A phenylalanine on a helix, flanked by hydrophobic side chains on one side and amides on the other, was the landmark of this site. It belonged to our target, chloroplastic 30S ribosomal protein 3 from Cyanidiaceae.

The target sequence: MKLKLKTVSSAHLLAIAVDQMLTATVFMPVTCYYFWPRTDAWNLLKTELESKVWIPISQRKQLLDEATHVINHWQNHAFLLVITGFLCYSS

The starting binder, a nanobody: QVQLQESGGGLVQAGGSLRLSCAASGSTDSILYMGWYRQAPGKQRELVAAINSFGNTKYANSVKGRFTISRDNAANTVYLQMNSLKPEDTAVYYCNVAEALDFFSSIDYWGQGTQVTVSS

Numbering ran sequentially along each chain, with no antibody scheme. That landmark, target Phe79, lay against the binder's CDR2 loop and Tyr33. CDR1 also reached target Pro37 to Thr39, while CDR3 lay along target Val8 to Leu13.

In each round, replacements were made in the best binder so far, which I'll call the template. All structures and outcomes came from computational prediction, and none was confirmed by experiment.

## Round 1

We began with p.Leu32Ile + p.Ser53Asp + p.Ser105Asp. Leu32 rested against target His12, Pro37 and Trp74, while the serines grazed target Gln75 and His12, respectively. Predicted binding was weaker. No reliable pose emerged, so altered branching could not be separated from added charge.

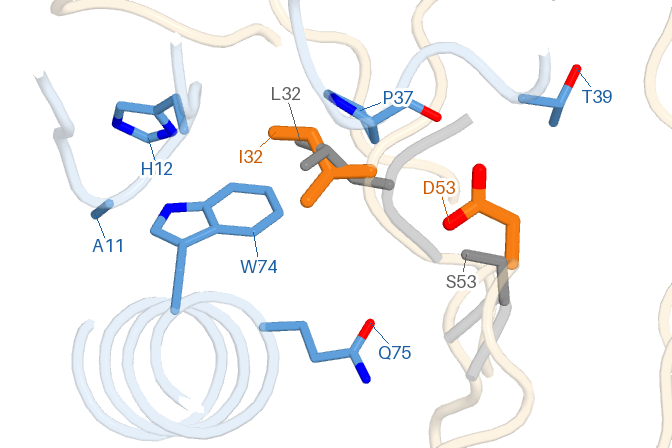
Here are p.Leu32Ile + p.Ser53Asp near target His12, Pro37, Trp74 and Gln75, with old side chains gray, new ones orange and target residues blue. The close-ups each come from a single predicted structure, whose polar contacts are dashed; the description keeps to bonds found in a majority of the models.

## Round 2

Next came p.Thr57Trp + p.Asp102Ala + p.Phe103Leu. Thr57 and Asp102 made only glancing contact, whereas Phe103 covered target Val8, Ser9, Ser10 and Leu13, with a backbone hydrogen bond to Ser10. Predicted affinity decreased, and the binder could not be placed with confidence. Losing the aromatic ring was one plausible cause.

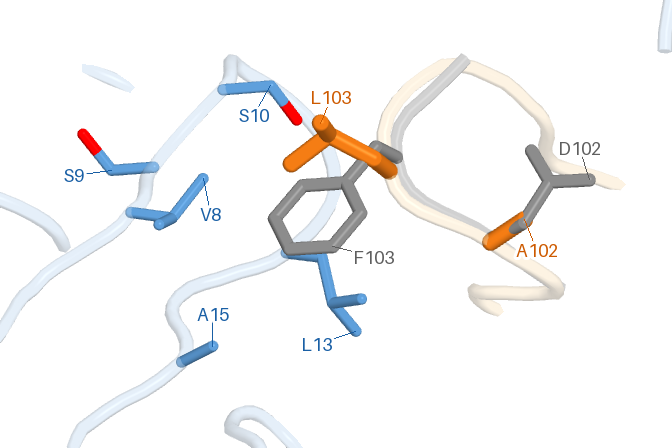
The replacements p.Phe103Leu + p.Asp102Ala appear beside target Val8, Ser10 and Leu13.

## Round 3

In p.Asp29Ser + p.Asp102Gly, the binder gave up two acids. Asp29 had a salt bridge to target Arg38 and a main-chain hydrogen bond with Thr39; Asp102 brushed target His12 and Leu13. The pair was predicted to impair binding. Without a dependable pose, lost charge and a looser CDR3 both remained possible reasons.

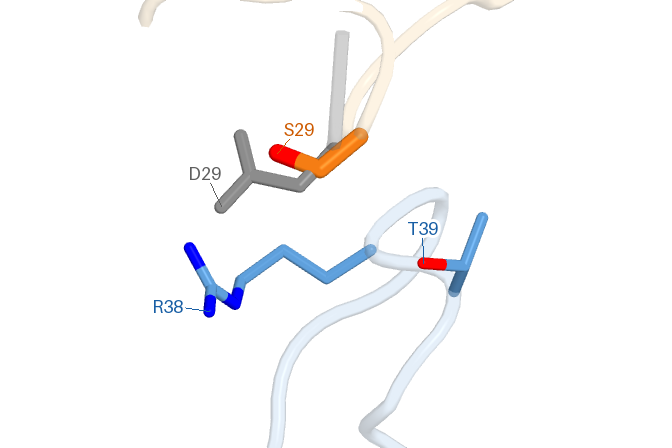
This view shows p.Asp29Ser with target Arg38 and Thr39.

## Round 4

The combination p.Asp29Ser + p.Leu32Phe altered the partner of target Arg38 and the leucine against target His12, Pro37 and Trp74. Predicted affinity was lower, and the pose was uncertain. The larger ring may have crowded its surroundings, although neither replacement was tested alone.

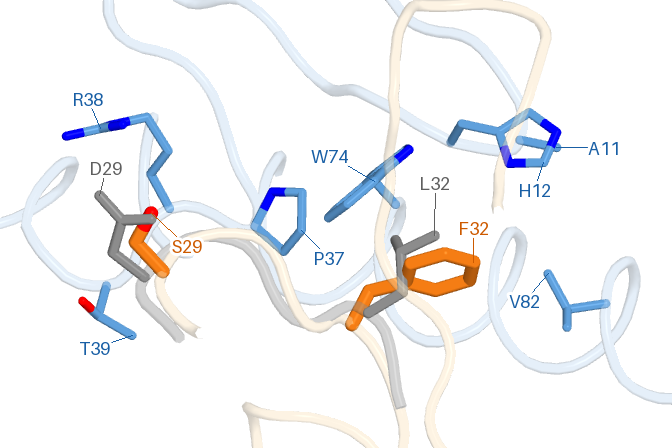
Target Pro37, Arg38 and Trp74 are drawn around p.Leu32Phe + p.Asp29Ser.

## Round 5

Then came p.Lys58Ile + p.Ala98Arg. Lys58 lay across target Phe79 and Ile83, and Ala98 had no consistent partner. Predicted binding was stronger, and this became the template.

Ile58 kept the lysine's contacts, and Arg98 just reached target Val82 and Tyr89. Binder Phe103 gained target Ala15, while binder Tyr33 lost target Ile83. An uncharged side chain may have suited the hydrophobic helix face, but the arginine's reach could also have accounted for the gain.

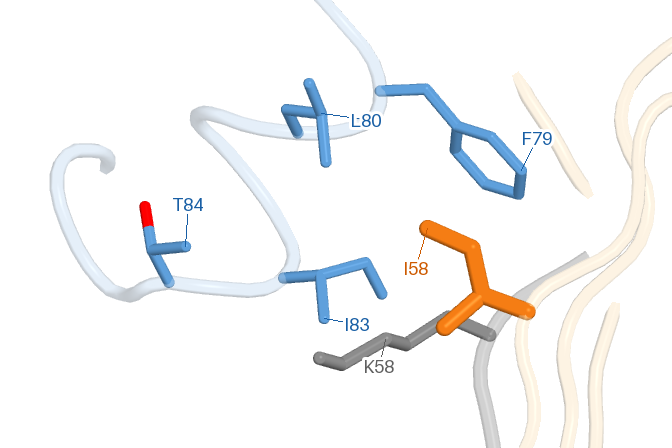
Here p.Lys58Ile faces target Phe79, Leu80 and Ile83.

## Round 6

Within CDR2, p.Phe54Asn + p.Asn56Leu rearranged polar and nonpolar groups. Phe54 had leaned on target Ile71 and Gln75, and Asn56 on target Phe79. Predicted affinity increased greatly, and both replacements were carried forward.

Asn54 hydrogen-bonded to target Gln75, Asn76 and the backbone of Asn72. Leu56 settled against target Asn76, Phe79 and Leu80, and binder Asn52 gained hydrogen bonds to target Asn76 and the Gln75 backbone. Together, the replacements probably matched the helix better, setting an amide, which can both donate and accept hydrogen bonds, at its polar stretch and a hydrocarbon at its greasy one.

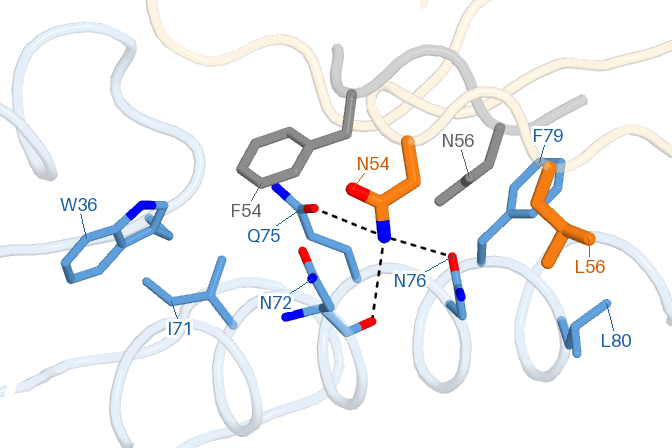
The pair p.Phe54Asn + p.Asn56Leu is shown along target Asn72, Gln75, Asn76, Phe79 and Leu80.

## Round 7

With p.Asn52Tyr + p.Leu56Tyr, rings replaced the amide bonded to target Gln75 and Asn76 and the leucine against target Phe79 and Leu80. Predicted binding was far weaker. No trustworthy pose remained, perhaps because tyrosines were too bulky so near the helix.

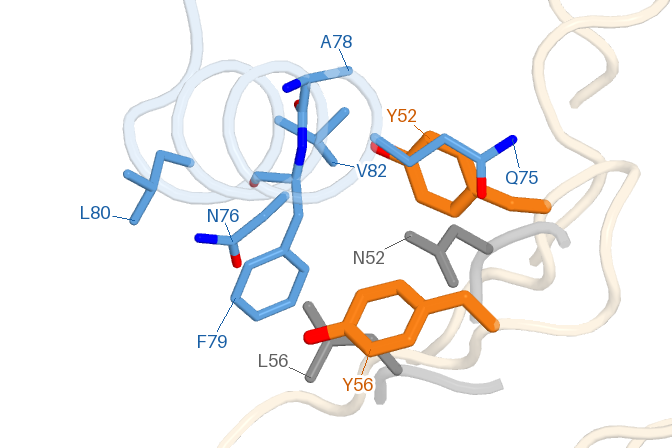
Target Gln75, Asn76, Phe79 and Leu80 accompany p.Asn52Tyr + p.Leu56Tyr.

## Round 8

The next set was p.Asp29Glu + p.Ile31Val + p.Phe103Asp. Asp29 paired with target Arg38, Ile31 skimmed target Pro37, and Phe103 covered the target patch around Val8 and Leu13. These were expected to reduce affinity sharply, and the complex could not be modelled confidently. A carboxylate on that partly hydrophobic patch was the likeliest cause.

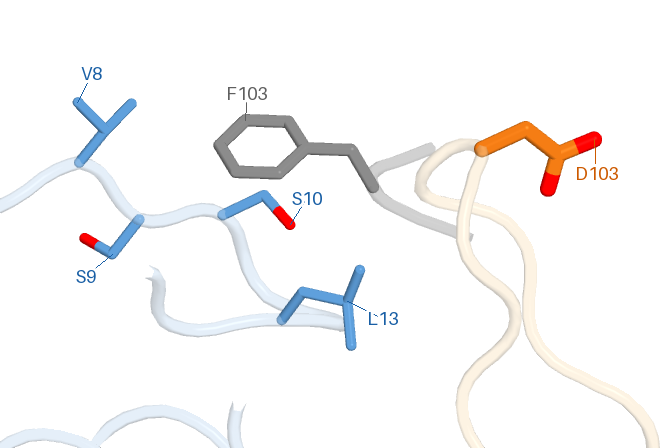
With the variant laid onto the template's pose, p.Phe103Asp appears beside target Val8, Ser9, Ser10 and Leu13.

## Round 9

Now take p.Ile31Val + p.Ile51Tyr + p.Phe104Val. The isoleucines lightly touched target Pro37 and Phe79, respectively, and Phe104 made a backbone hydrogen bond to target His12. Predicted affinity was lower. The light contacts survived, but that bond disappeared, as did the packing of binder Ser106 against His12. A branched valine may have shifted the CDR3 backbone.

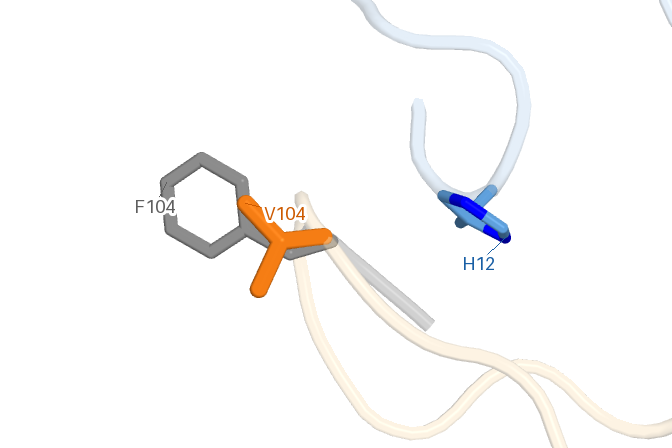
This close-up shows p.Phe104Val and target His12.

## Round 10

Positive charge arrived with p.Asn52Arg + p.Ser105Arg. Asn52 bonded to target Gln75 and Asn76 while resting on Phe79; Ser105 scarcely met target His12. The pair was predicted to impair binding severely. No pose was credible, possibly because arginine could not fit the asparagine's space.

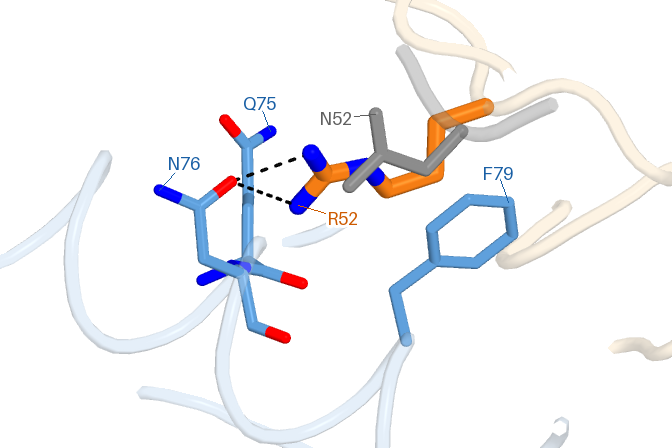
Here p.Asn52Arg sits among target Gln75, Asn76 and Phe79.

## Round 11

This round combined p.Ser53Met + p.Arg98Lys + p.Phe104Met. In the template, Ser53 hydrogen-bonded to target Gln75, Arg98 lay against target Val82, and Phe104 had its backbone bond to target His12. Predicted affinity was about the same, so the template stayed. Those contacts faded, while binder Leu32 gained target His12 and binder Phe103 gained target Ala15, which may have compensated.

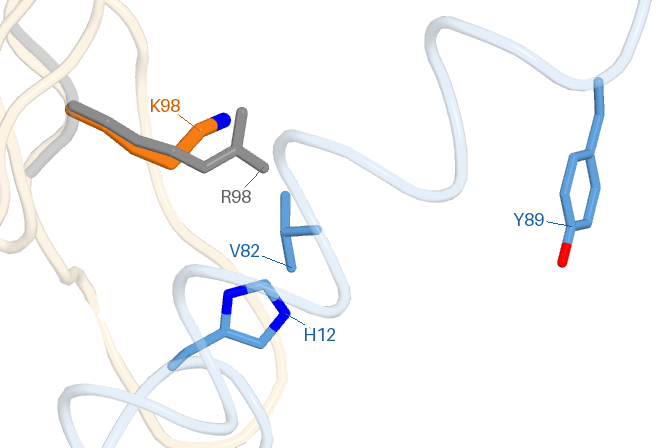
Target His12, Val82 and Tyr89 are shown with p.Arg98Lys.

## Round 12

Then we had p.Asp29Glu + p.Ile51Met + p.Ile58Lys. Asp29 held target Arg38 and Thr39, Ile51 grazed target Phe79, and Ile58 covered target Phe79, Leu80 and Ile83. Predicted binding was essentially unchanged, and the template was retained.

Glu29 kept the main-chain bond without the salt bridge, and Lys58 still met target Phe79 and Ile83. This suggested that neither the salt bridge nor an uncharged residue 58 was essential here.

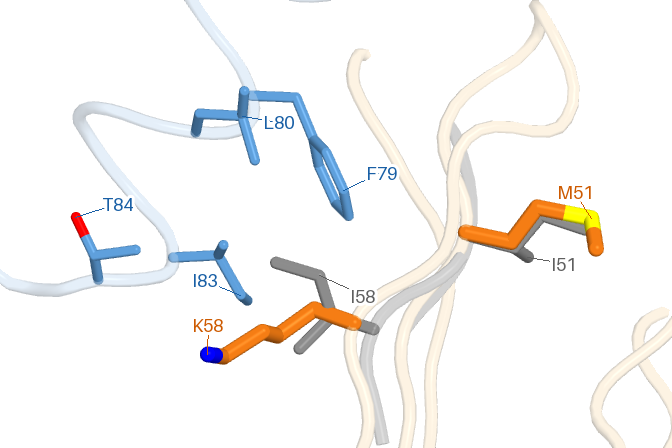
The replacements p.Ile58Lys + p.Ile51Met appear by target Phe79, Leu80 and Ile83.

## Round 13

In p.Ser53Tyr + p.Arg98Asn, the serine bonded to target Gln75 and the arginine against target Val82 were exchanged. Predicted affinity decreased. Both interactions lapsed, as did the hydrogen bond from binder Ser106 to target His12. Round 11 had tolerated the same losses at positions 53 and 98, so those alone did not explain the result.

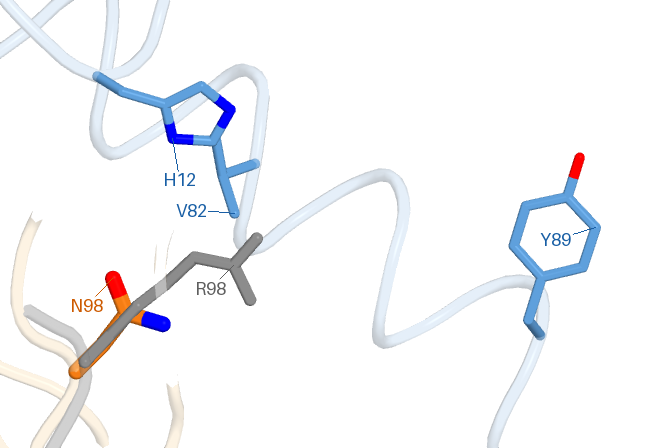
Here p.Arg98Asn is drawn with target His12, Val82 and Tyr89.

## Round 14

Next was p.Ser53Met + p.Ile58Val + p.Phe104Tyr. Ser53 bonded to target Gln75, Ile58 spanned target Phe79, Leu80 and Ile83, and Phe104 had its backbone bond to target His12. The set was expected to enhance affinity and became the template.

Met53 only brushed Gln75, Val58 let go of Leu80, and Tyr104 preserved the His12 bond that valine and methionine had lost. An aromatic residue may have supported the loop's shape, but the contacts did not explain the gain.

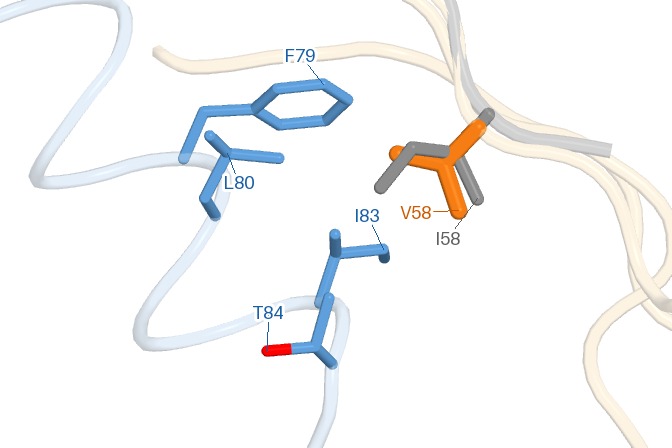
This view places p.Ile58Val beside target Phe79, Leu80 and Ile83.

## Round 15

We moved to p.Thr28Gln + p.Asn52Ala + p.Val58Met. Thr28 skimmed target Thr39, Asn52 bonded to target Gln75 and Asn76, and Val58 met target Phe79 and Ile83. Predicted binding was much weaker.

Gln28 had no lasting contact, and Met58 kept the valine's partners. Ala52 still touched target Phe79 but made no hydrogen bonds, and binder Asn54 lost target Asn72. Damage to this polar network probably mattered most.

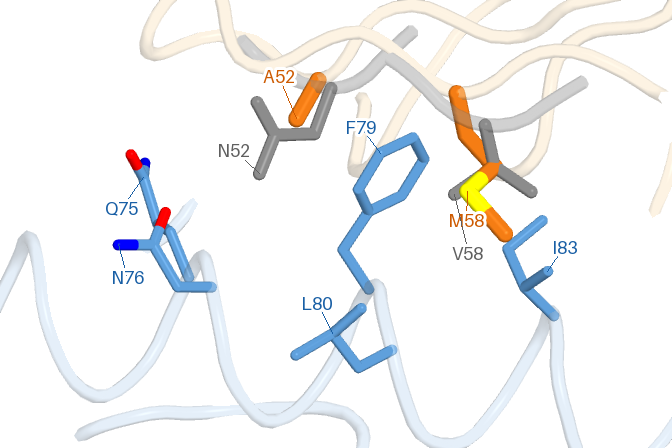
Target Gln75, Asn76, Phe79 and Ile83 are drawn with p.Val58Met + p.Asn52Ala.

## Round 16

Within CDR3 came p.Ala100Gly + p.Tyr104Gln + p.Ser105Leu. Ala100 rested on target Pro37, Tyr104 had the backbone bond to target His12, and Ser105 grazed that histidine. Predicted affinity was far lower.

The pose shifted: Gln104 lay against target His12 and Tyr89, Gly100 and Leu105 had no stable partners, and binder Asp29 lost target Arg38 and Thr39. A more flexible, reshaped CDR3 may have unsettled CDR1 as well.

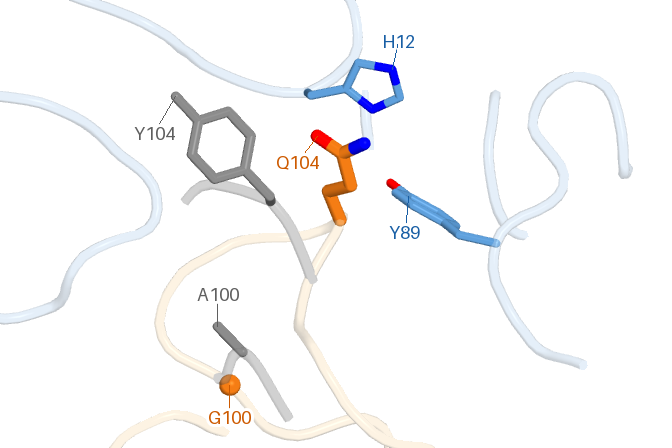
With the old binder laid onto the new pose, p.Tyr104Gln + p.Ala100Gly appear with target His12 and Tyr89.

## Round 17

The pair p.Leu56Thr + p.Val58Ile changed the leucine on target Asn76, Phe79 and Leu80, and the valine on target Phe79 and Ile83. It was predicted to impair binding. Thr56 hydrogen-bonded to Asn76 but lost Leu80, which Ile58 picked up. Binder Leu47 and Ala50 lost target Ile83, and binder Asn54 lost target Asn72. The new contacts apparently could not repay those losses.

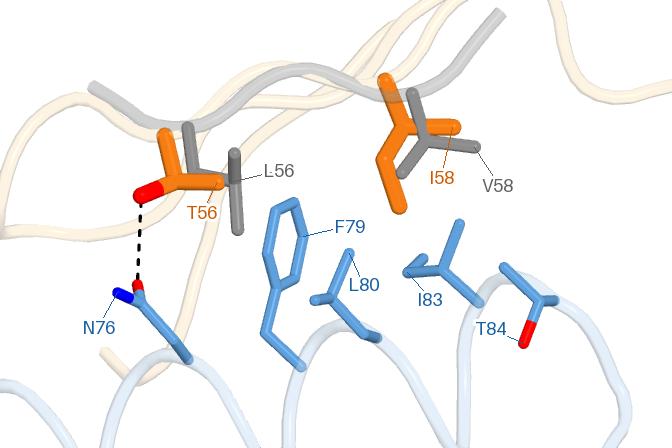
Here p.Val58Ile + p.Leu56Thr face target Asn76, Phe79, Leu80 and Ile83.

## Round 18

With p.Ile51Gln + p.Asn52Ser, the changes fell on a residue just touching target Phe79 and on the amide bonded to target Gln75 and Asn76. Predicted affinity decreased steeply. Both new residues still met Phe79, but Ser52 made neither bond, and binder Asn54 lost target Asn72. Serine, though polar, was probably too short.

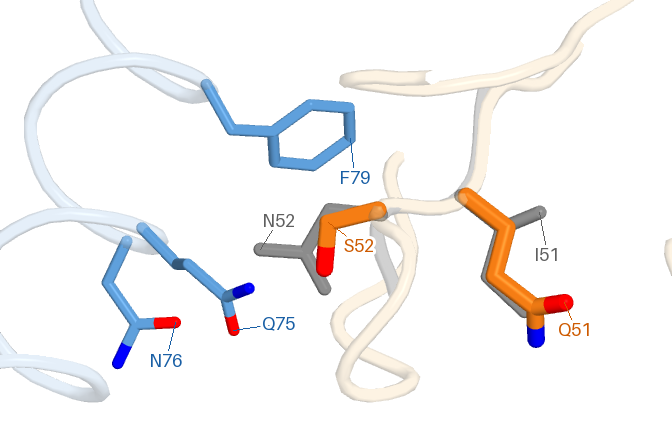
The pair p.Asn52Ser + p.Ile51Gln is shown near target Gln75, Asn76 and Phe79.

## Round 19

Then came p.Phe103Ile + p.Ser106Leu. Phe103 covered target Val8, Ser9, Ser10 and Leu13, and Ser106 hydrogen-bonded to target His12. Predicted binding was far weaker.

Ile103 kept the backbone bond to Ser10 but packed only against Leu13. Leu106 touched His12 without bonding, and binder Tyr104 lost its bond there too. Reduced coverage and lost hydrogen bonds may both have contributed.

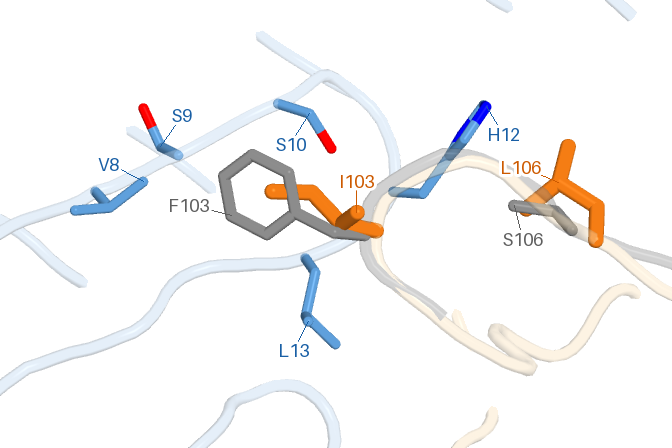
Target Val8, Ser10, His12 and Leu13 accompany p.Phe103Ile + p.Ser106Leu.

## What the predictions favored

The best design came from round 14, with predicted binding far stronger than at the start. It carried p.Ser53Met + p.Phe54Asn + p.Asn56Leu + p.Lys58Val + p.Ala98Arg + p.Phe104Tyr.

Its sequence: QVQLQESGGGLVQAGGSLRLSCAASGSTDSILYMGWYRQAPGKQRELVAAINMNGLTVYANSVKGRFTISRDNAANTVYLQMNSLKPEDTAVYYCNVREALDFYSSIDYWGQGTQVTVSS

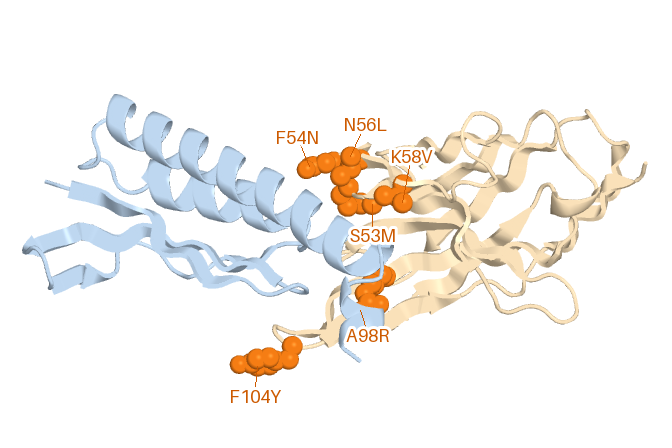
The whole final complex shows the target in pale blue and the binder in pale orange, with side chains that differ from the start as orange spheres.

So what did this target want? Replacements always came in groups, so individual preferences remained inferences. At the helix, the predictions favored binder asparagines at 52 and 54, facing target Asn72, Gln75 and Asn76. Beside them they favored hydrophobic cover for target Phe79, Leu80 and Ile83, supplied by binder Leu56 with Tyr33, Leu47, Ala50 and the more tolerant position 58.

In CDR3, they favored phenylalanine at 103, an aromatic residue at 104 and serine at 106, along target Val8 to Leu13. Binder Asp29, Leu32 and Ala100 held target Pro37 to Thr39, although the salt bridge appeared dispensable.

The changes to avoid, by these predictions, were a larger or smaller residue at binder position 52, threonine or tyrosine at 56, glycine at 100, and loss of the ring at 103.